Side-chain changes in a nanobody against an NleG effector

The target is a T3SS effector of the NleG family from Escherichia coli.

Target sequence: RSTSKTPSYTKSVSWQHHPQSQESIQDKISQCKFPVSSGNFQCPPESIQCPITLERPEEGVFVKNSDSSAVCTLFDVDALSRVVNDGSVHPLTRAPITPSMIVKPEECKYDPARGSFIIKDS

Starting nanobody, numbered sequentially along the chain: EVQLVESGGRLVRTGGSLRLSCAASGRTSSIKIAGWFRQAPGKEREVVAAISTSGGRTWHADFVKGRFTISRDNAKNTVYLQMNSLKPEDTAVYYCAAQDERLWLIGSISYWGQGTQVTVSS

The two are predicted to dock like this:
């Protein structure tokens, strides 16, 4: 009988899927990034600008201003990834960035009364 | 190397107006973004506004939108911050900053001015 077919792969990889450490901020950026176009949102064109680069991102990602905030900001993915790699507070609010702050574009809408993006009520 | 010299900070009354100037000298052709940060006593330095040098794109923090306007005179290598409807919470040292990359982050700024004090009294 075979005793060595797969156990080391299962053993090594299985340990590392402990729930508390499975998701990283960079993984959430990859899951939530999207191509930005002028038609993505019902908003003024200046609202689709990344505040780090002062350009419309080609690939963007929304980040909540803090874990408790309904307000979110569009960032260029490469610029945000650099902030995260450098050990990272939110560029505008200086709150720590957490995986739950990084959200998909379909979770967001533009609020003309605030002049900002917000998490949808659903 | 680039040198930045701010001017125009002074005492003004609530509701008043003030224009800050930042003159850049030296190898200014490398600058891609210029703008302003501020620091109130006991608080961290925060982003106020930015302008790109190649396209004139501007960005303003939410707490100053509608009240402050950044602009640039390319011929004079000078960036301005027009400050209207001033409030006591605008009291701070205002720092001119310039960046050689499209990366408007406090920890990545290439050049800082010495700061100019703005005080808004009630």
């Amino acid at each position: 009988r075979s005793t060595s077919k797969t156990p080391s792969y299962t053993k090594s990889v299985s340990w590392q899927h402990h729930p508390q450490s499975q998701e990283s901020i960079q993984d959430k950026i990859s899951q939530c990034k999207f191509p930005v176009s002028s038609g993505n949102f019902q908003c003024p064109p200046e609202s689709i600008q990344c505040p780090i680069t002062l350009e419309r991102p080609e690939e963007g990602v929304f980040v909540k201003n803090s874990d408790s905030s309904a307000v979110c900001t569009l960032f260029d993915v490469d610029a945000l990834s650099r902030v995260v790699n450098d050990g990272s507070v939110h560029p505008l609010t200086r709150a720590p960035i957490t995986p739950s702050m990084i959200v998909k574009p379909e979770e967001c809408k533009y609020d003309p009364a605030r002049g900002s993006f917000i998490i949808k009520d659903s | 190397e680039v040198q930045l010299v701010e001017s125009g900070g002074r005492l003004v009354r609530t509701g008043g107006s003030l224009r800050l100037s930042c003159a850049a000298s030296g190898r200014t052709s490398s600058i891609k973004i210029a703008g302003w940060f501020r620091q109130a006593p006991g608080k961290e330095r925060e982003v106020v506004a930015a302008i790109s040098t190649s396209g004139g794109r501007t960005w303003h923090a939410d707490f100053v939108k509608g009240r402050f306007t950044i602009s640039r005179d390319n011929a004079k290598n000078t960036v301005y911050l027009q400050m209207n409807s001033l409030k006591p919470e605008d009291t701070a040292v205002y720092y001119c900053a310039a960046q050689d990359e499209r990366l408007w982050l406090i920890g990545s700024i290439s050049y800082w001015g010495q700061g100019t004090q703005v005080t808004v009294s009630s």

All structures and effects described here are computed from models of the binding interface, not measured.

The first step changes the nanobody's isoleucine 33, a CDR1 residue resting against the target's Leu54, to arginine. Predicted binding is much weaker. The variant cannot be placed reliably on the target, probably because a long, charged side chain is a poor partner for leucine.

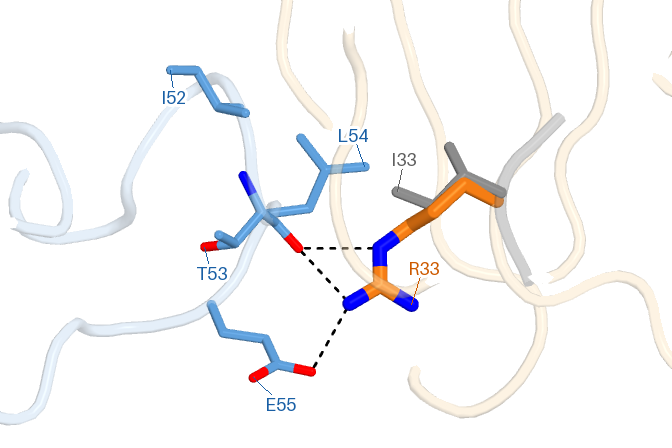
Isoleucine 33 (old side chain, gray) to arginine (new side chain, orange), with target residues Ile52 through Glu55 in blue. In every panel, a dashed line is a polar contact in that particular model; the text counts only contacts that most of the models share.

Leucine 105 in CDR3, which touches the target's Ile52, Val83 and Pro91, is changed to asparagine. This is predicted to be beneficial, and the variant becomes the best design so far. Asn105 keeps only the Val83 contact, but its surroundings adjust. The nanobody's Leu103 trades packing against target Ile52 for a backbone-to-backbone hydrogen bond with it, and framework Val47 reaches target Leu92. Nanobody Arg57 moves its hydrogen bond from target Gln49 to the Leu54 backbone, while Arg102 loses its bond to the target's Thr53 backbone. The smaller side chain may let the loops settle more favorably.

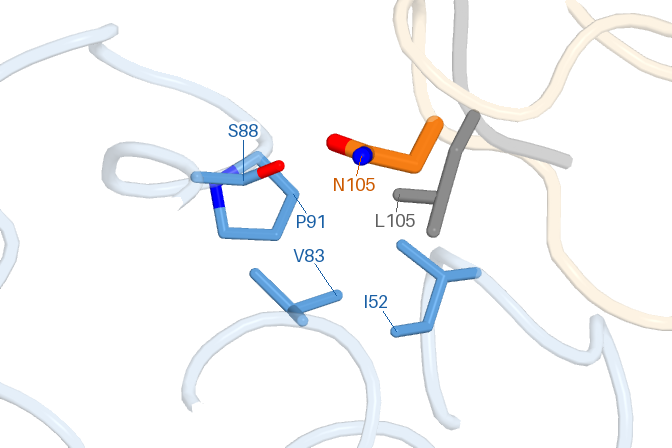
Leucine 105 to asparagine, with target Ile52, Val83 and Pro91.

With Asn105 in place, the next change is arginine 57 to tryptophan, at the CDR2 position that now bonds to the target's Leu54 backbone. It is expected to hurt badly. No dependable binding mode emerges, suggesting that the large, rigid ring cannot stand in for a flexible hydrogen bond donor.

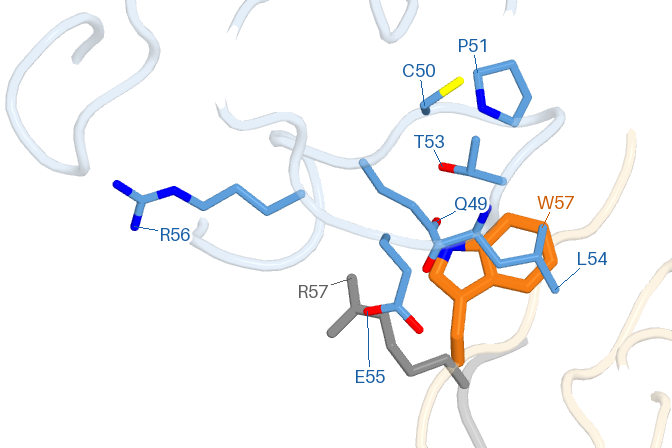
Arginine 57 to tryptophan, overlaid on the earlier pose, with target Gln49, Leu54 and Glu55.

Isoleucine 109 in CDR3, which has no consistent contact with the target, becomes leucine. The result is a far poorer predicted binder. Its placement is uncertain, and the contacts do not explain why; the branched shape of isoleucine may support the loop.

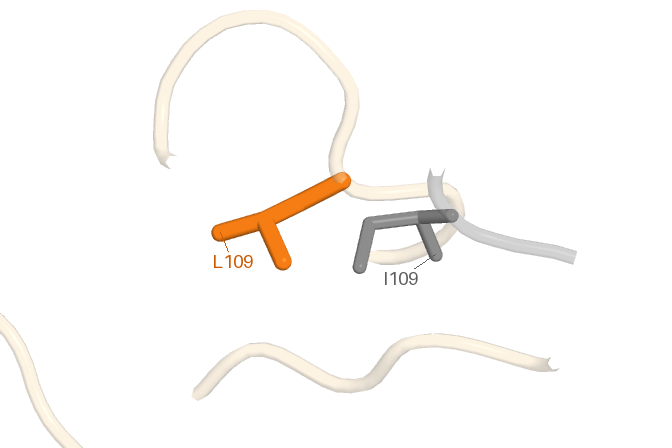
Isoleucine 109 to leucine, with no target residue near enough to show.

Threonine 58 in CDR2, whose backbone hydrogen-bonds to target Gln49, is changed to isoleucine. This is predicted to be strongly deleterious. The bond survives and the neighboring Arg57 gains contact with target Leu54, so the contacts leave the loss unexplained.

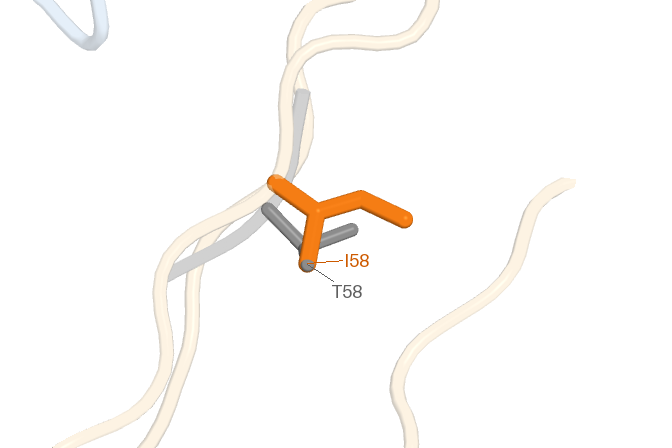
Threonine 58 to isoleucine, with no target residue near enough to show.

Another step changes arginine 57, the donor to the target's Leu54 backbone, to tyrosine. Predicted binding weakens sharply. As with tryptophan, the model finds no convincing complex, and a bulky aromatic side chain probably fits poorly here.

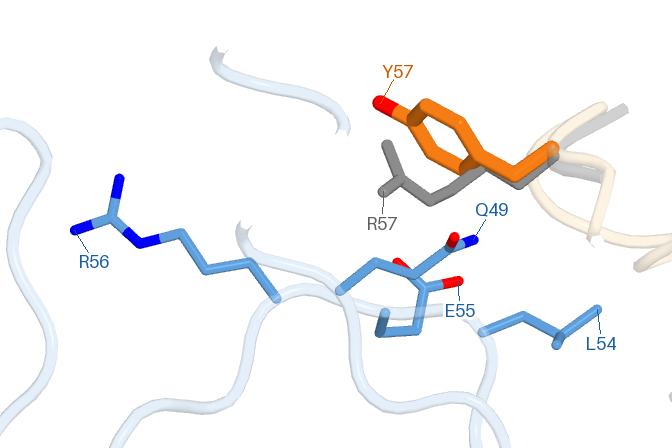
Arginine 57 to tyrosine, overlaid on the earlier pose, with target Gln49, Leu54 and Glu55.

Glutamate 101 in CDR3, which forms a salt bridge with target Arg82, becomes methionine. The change is predicted to impair binding severely. Methionine only grazes Arg82, and the missing charge pair is the likely cause.

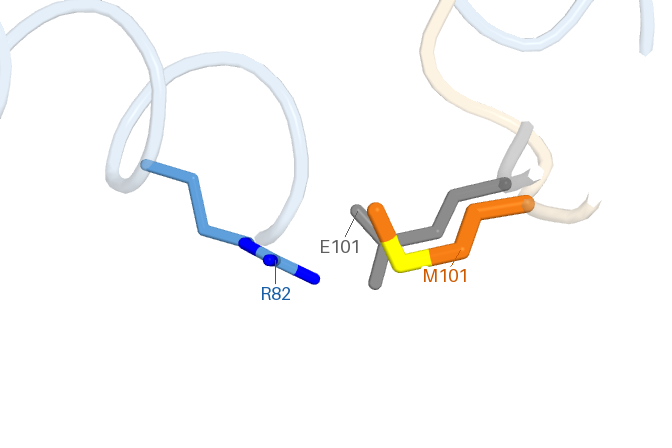
Glutamate 101 to methionine, with target Arg82.

The nanobody's serine 52, in CDR2 and only just within reach of target Leu54, is changed to valine. This is expected to hurt considerably. Valine does press against Leu54, but the nanobody shifts: its Ile33 leaves Leu54, and its Leu103 loses the backbone bond to target Ile52. The added bulk seems to gain a contact at the expense of the overall fit.

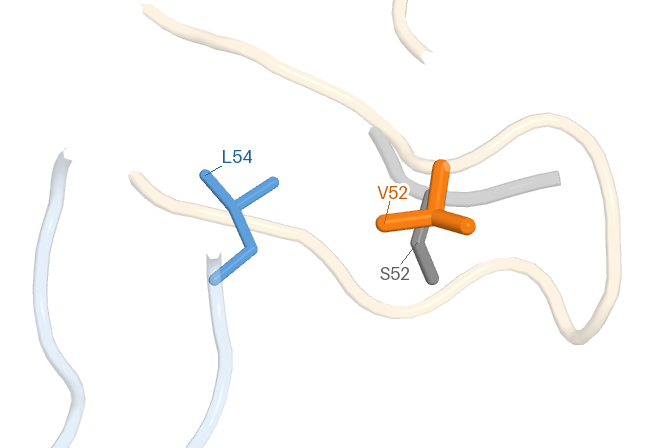
Serine 52 to valine, with target Leu54.

The same serine 52, with its marginal contact to target Leu54, next becomes methionine. Predicted binding is again far weaker. Methionine lies against target Leu54 and Glu55, while nanobody Arg57 and Ile106 gain contact with target Leu54 and Arg94, respectively. These gains do not explain the outcome, but both replacements suggest that the position suits a small, polar residue.

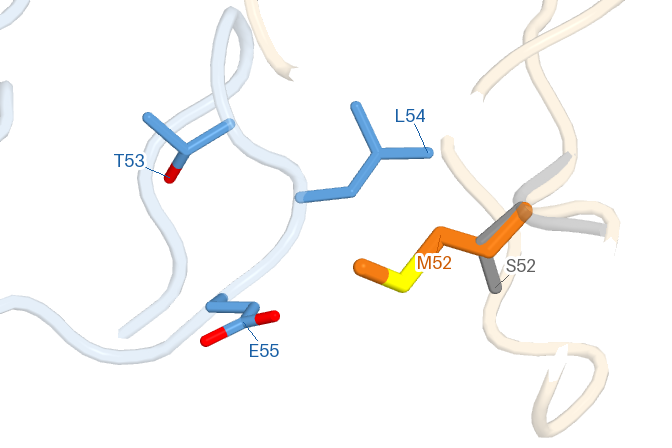
Serine 52 to methionine, with the earlier nanobody overlaid on the new pose beside target Thr53, Leu54 and Glu55.

Arginine 57, still bonded to the target's Leu54 backbone, is changed to leucine. The variant is a poorer predicted binder. Leucine sits against target Leu54 and Glu55, but its side chain cannot donate a hydrogen bond, and packing apparently does not make up for that.

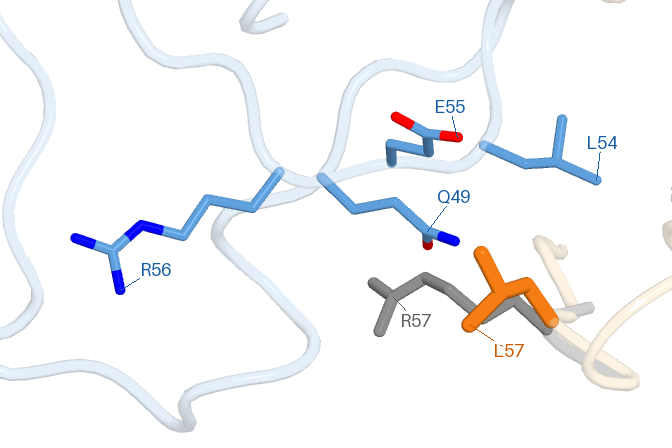
Arginine 57 to leucine, with target Gln49, Leu54 and Glu55.

Asparagine 105 in CDR3, in contact with target Val83, becomes phenylalanine. This is predicted to be deleterious. The ring still touches Val83, but the backbone bond between nanobody Leu103 and target Ile52 disappears. That bond is also absent with leucine at 105, so larger hydrophobic residues here may hold the loop out of position.

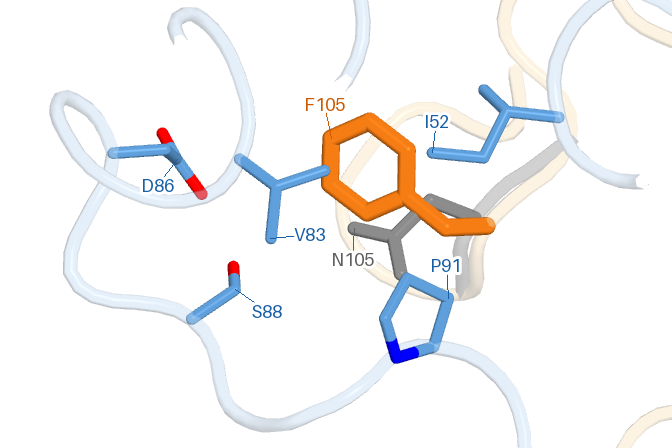
Asparagine 105 to phenylalanine, with target Ile52, Val83 and Pro91.

Leucine 103 in CDR3, which touches target Ala79 as well as making that backbone bond to Ile52, is changed to tyrosine. The change is predicted to improve binding, and it joins Asn105 in the best design so far. Tyr103 lies against the target's Ile52, Ala79, Arg82 and Val83, and hydrogen-bonds to the backbone of Val83 instead of Ile52. The gain probably comes from a broad ring that covers more of the target's helix and carries a hydroxyl able to anchor it.

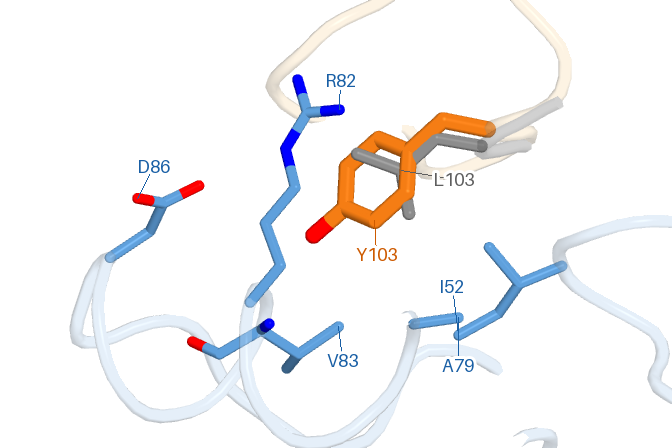
Leucine 103 to tyrosine, with target Ile52, Ala79, Arg82 and Val83.

The following step changes tyrosine 103, spread across target Ile52 and that helix, to lysine. It is expected to hurt greatly. The complex can no longer be modelled with confidence. Lysine lacks the ring's flat surface, and its charge may be repelled by target Arg82.

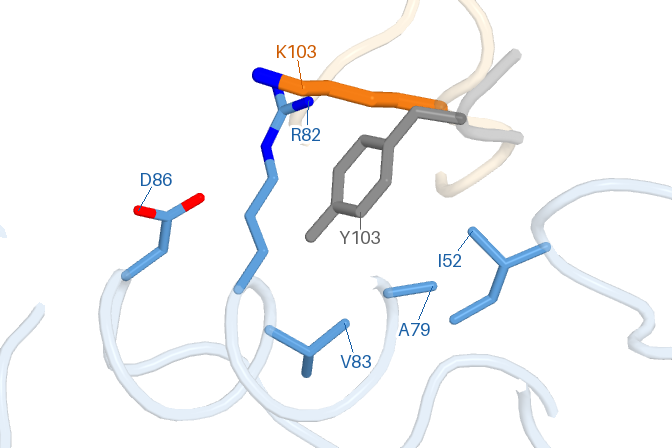
Tyrosine 103 to lysine, overlaid on the earlier pose, with target Ile52, Ala79, Arg82 and Val83.

Alanine 50 in CDR2, tucked against target Leu54, becomes tyrosine. This gives a much poorer predicted binder. No reliable pose is found, most likely because a space that fits a methyl group cannot take a ring.

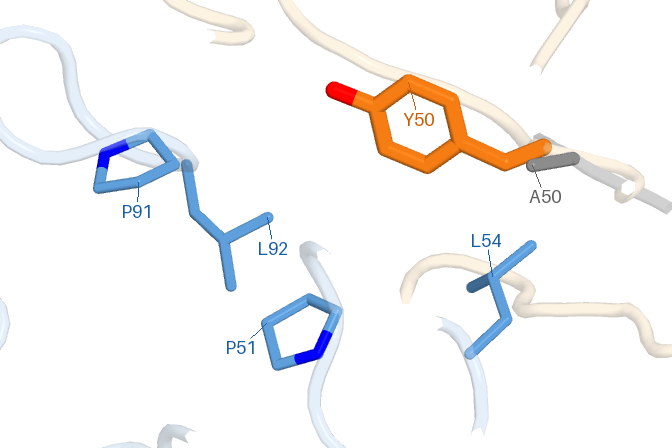
Alanine 50 to tyrosine, with target Pro51, Leu54, Pro91 and Leu92.

Tyrosine 103, with its contacts to target Ile52, Ala79, Arg82 and Val83, is changed to arginine. The predicted effect is strongly deleterious. As with lysine, the nanobody's placement is uncertain, consistent with a site that favors an uncharged packing surface over a positive charge beside Arg82.

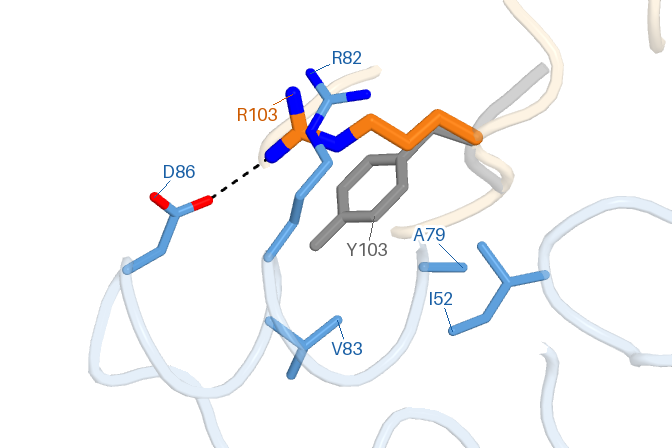
Tyrosine 103 to arginine, with target Ile52, Ala79, Arg82 and Val83.

Arginine 102 in CDR3, salt-bridged to target Glu55, becomes lysine. This is predicted to be about neutral, and arginine stays. Lysine forms the same bridge, so the charge seems to matter more than the group that carries it.

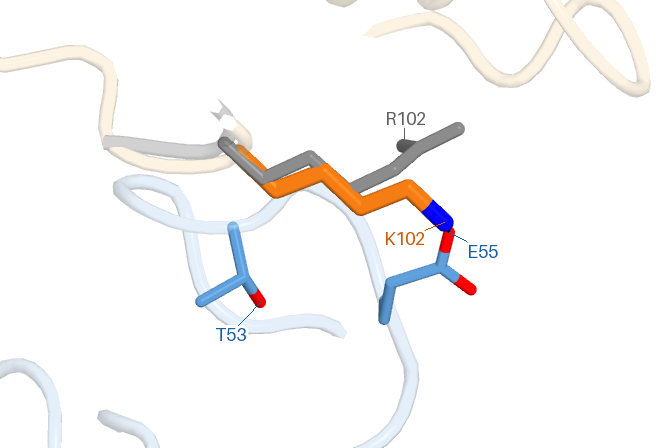
Arginine 102 to lysine, with target Thr53 and Glu55.

Isoleucine 106 in CDR3, which brushes target Arg94, is changed to leucine. Predicted binding is essentially unchanged, and isoleucine is kept. Leucine makes fuller contact with Arg94, but this appears to add little.

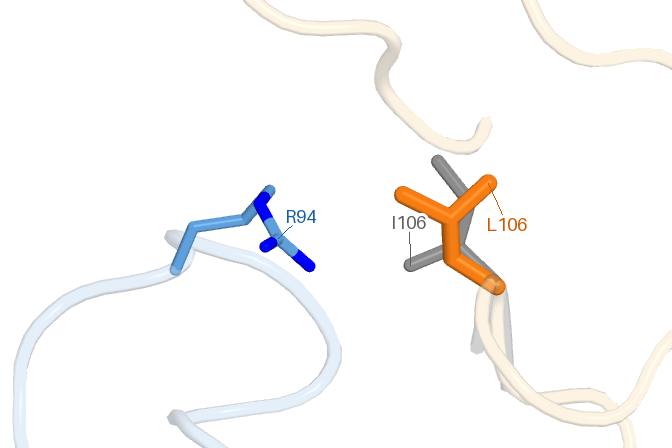
Isoleucine 106 to leucine, with target Arg94.

Arginine 57 is changed to histidine. In the best design so far, this arginine bonds to the target's Leu54 backbone and also lies against Glu55, forming a salt bridge. The change is expected to make little difference and is not carried forward. Histidine keeps only the hydrogen bond. Taken with the leucine, tyrosine and tryptophan results, this suggests that a donor that fits the space matters more than the charge.

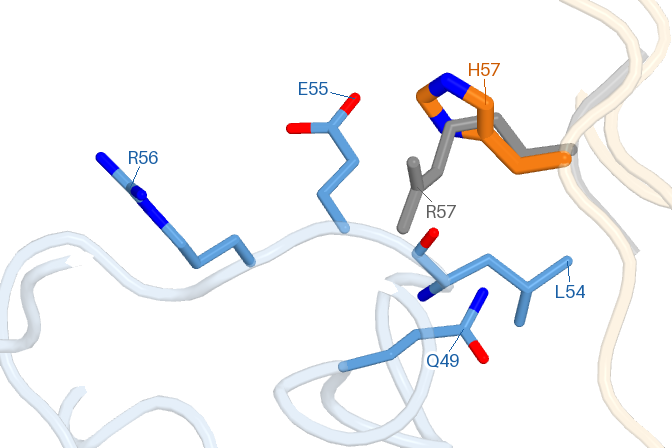
Arginine 57 to histidine, with target Gln49, Leu54 and Glu55.

The best design overall combines leucine 105 to asparagine with leucine 103 to tyrosine. It is a far better predicted binder than the starting nanobody, and its interface is modelled with confidence.

Final sequence: EVQLVESGGRLVRTGGSLRLSCAASGRTSSIKIAGWFRQAPGKEREVVAAISTSGGRTWHADFVKGRFTISRDNAKNTVYLQMNSLKPEDTAVYYCAAQDERYWNIGSISYWGQGTQVTVSS

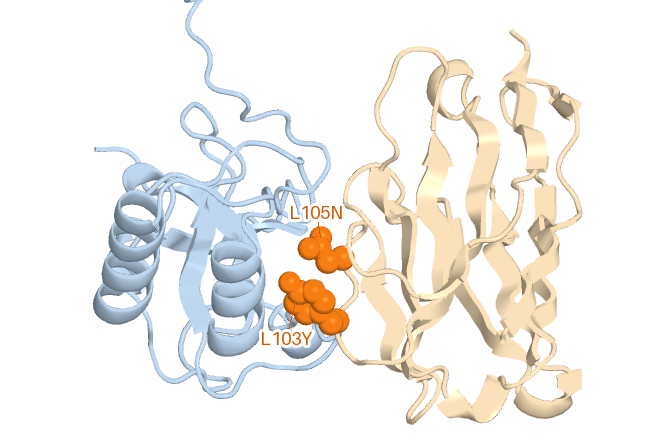
The final complex, with the target pale blue, the nanobody pale orange, and the changed side chains Tyr103 and Asn105 as orange spheres.

The predictions favor a binder that covers the target's hydrophobic residues and hydrogen-bonds to the nearby backbone. Nanobody Ile33, Ala50 and Trp59 surround target Leu54, while Val47 and Trp59 meet target Leu92. Nanobody Trp104 and Thr58 use their backbones to bond to target Ile52 and Gln49, respectively. Among the side chains tried, tyrosine does best at 103, against the helix, and the small, polar asparagine does best at 105. Position 57 favors a donor to the Leu54 backbone, either arginine or histidine. Complementary charges complete the interface: nanobody Glu101 with target Arg82, arginine or lysine at 102 with target Glu55, and framework Glu44, which no step tests, with target Arg94.

On the nanobody, the predictions argue against added bulk at 50 and 52, positive charge at 33 or 103, leucine or large aromatics at 57, large hydrophobic residues at 105, and loss of the acid at 101. They also favor keeping Thr58 and Ile109, although direct contacts do not show why. Extra packing alone does not reliably improve predicted binding to this target.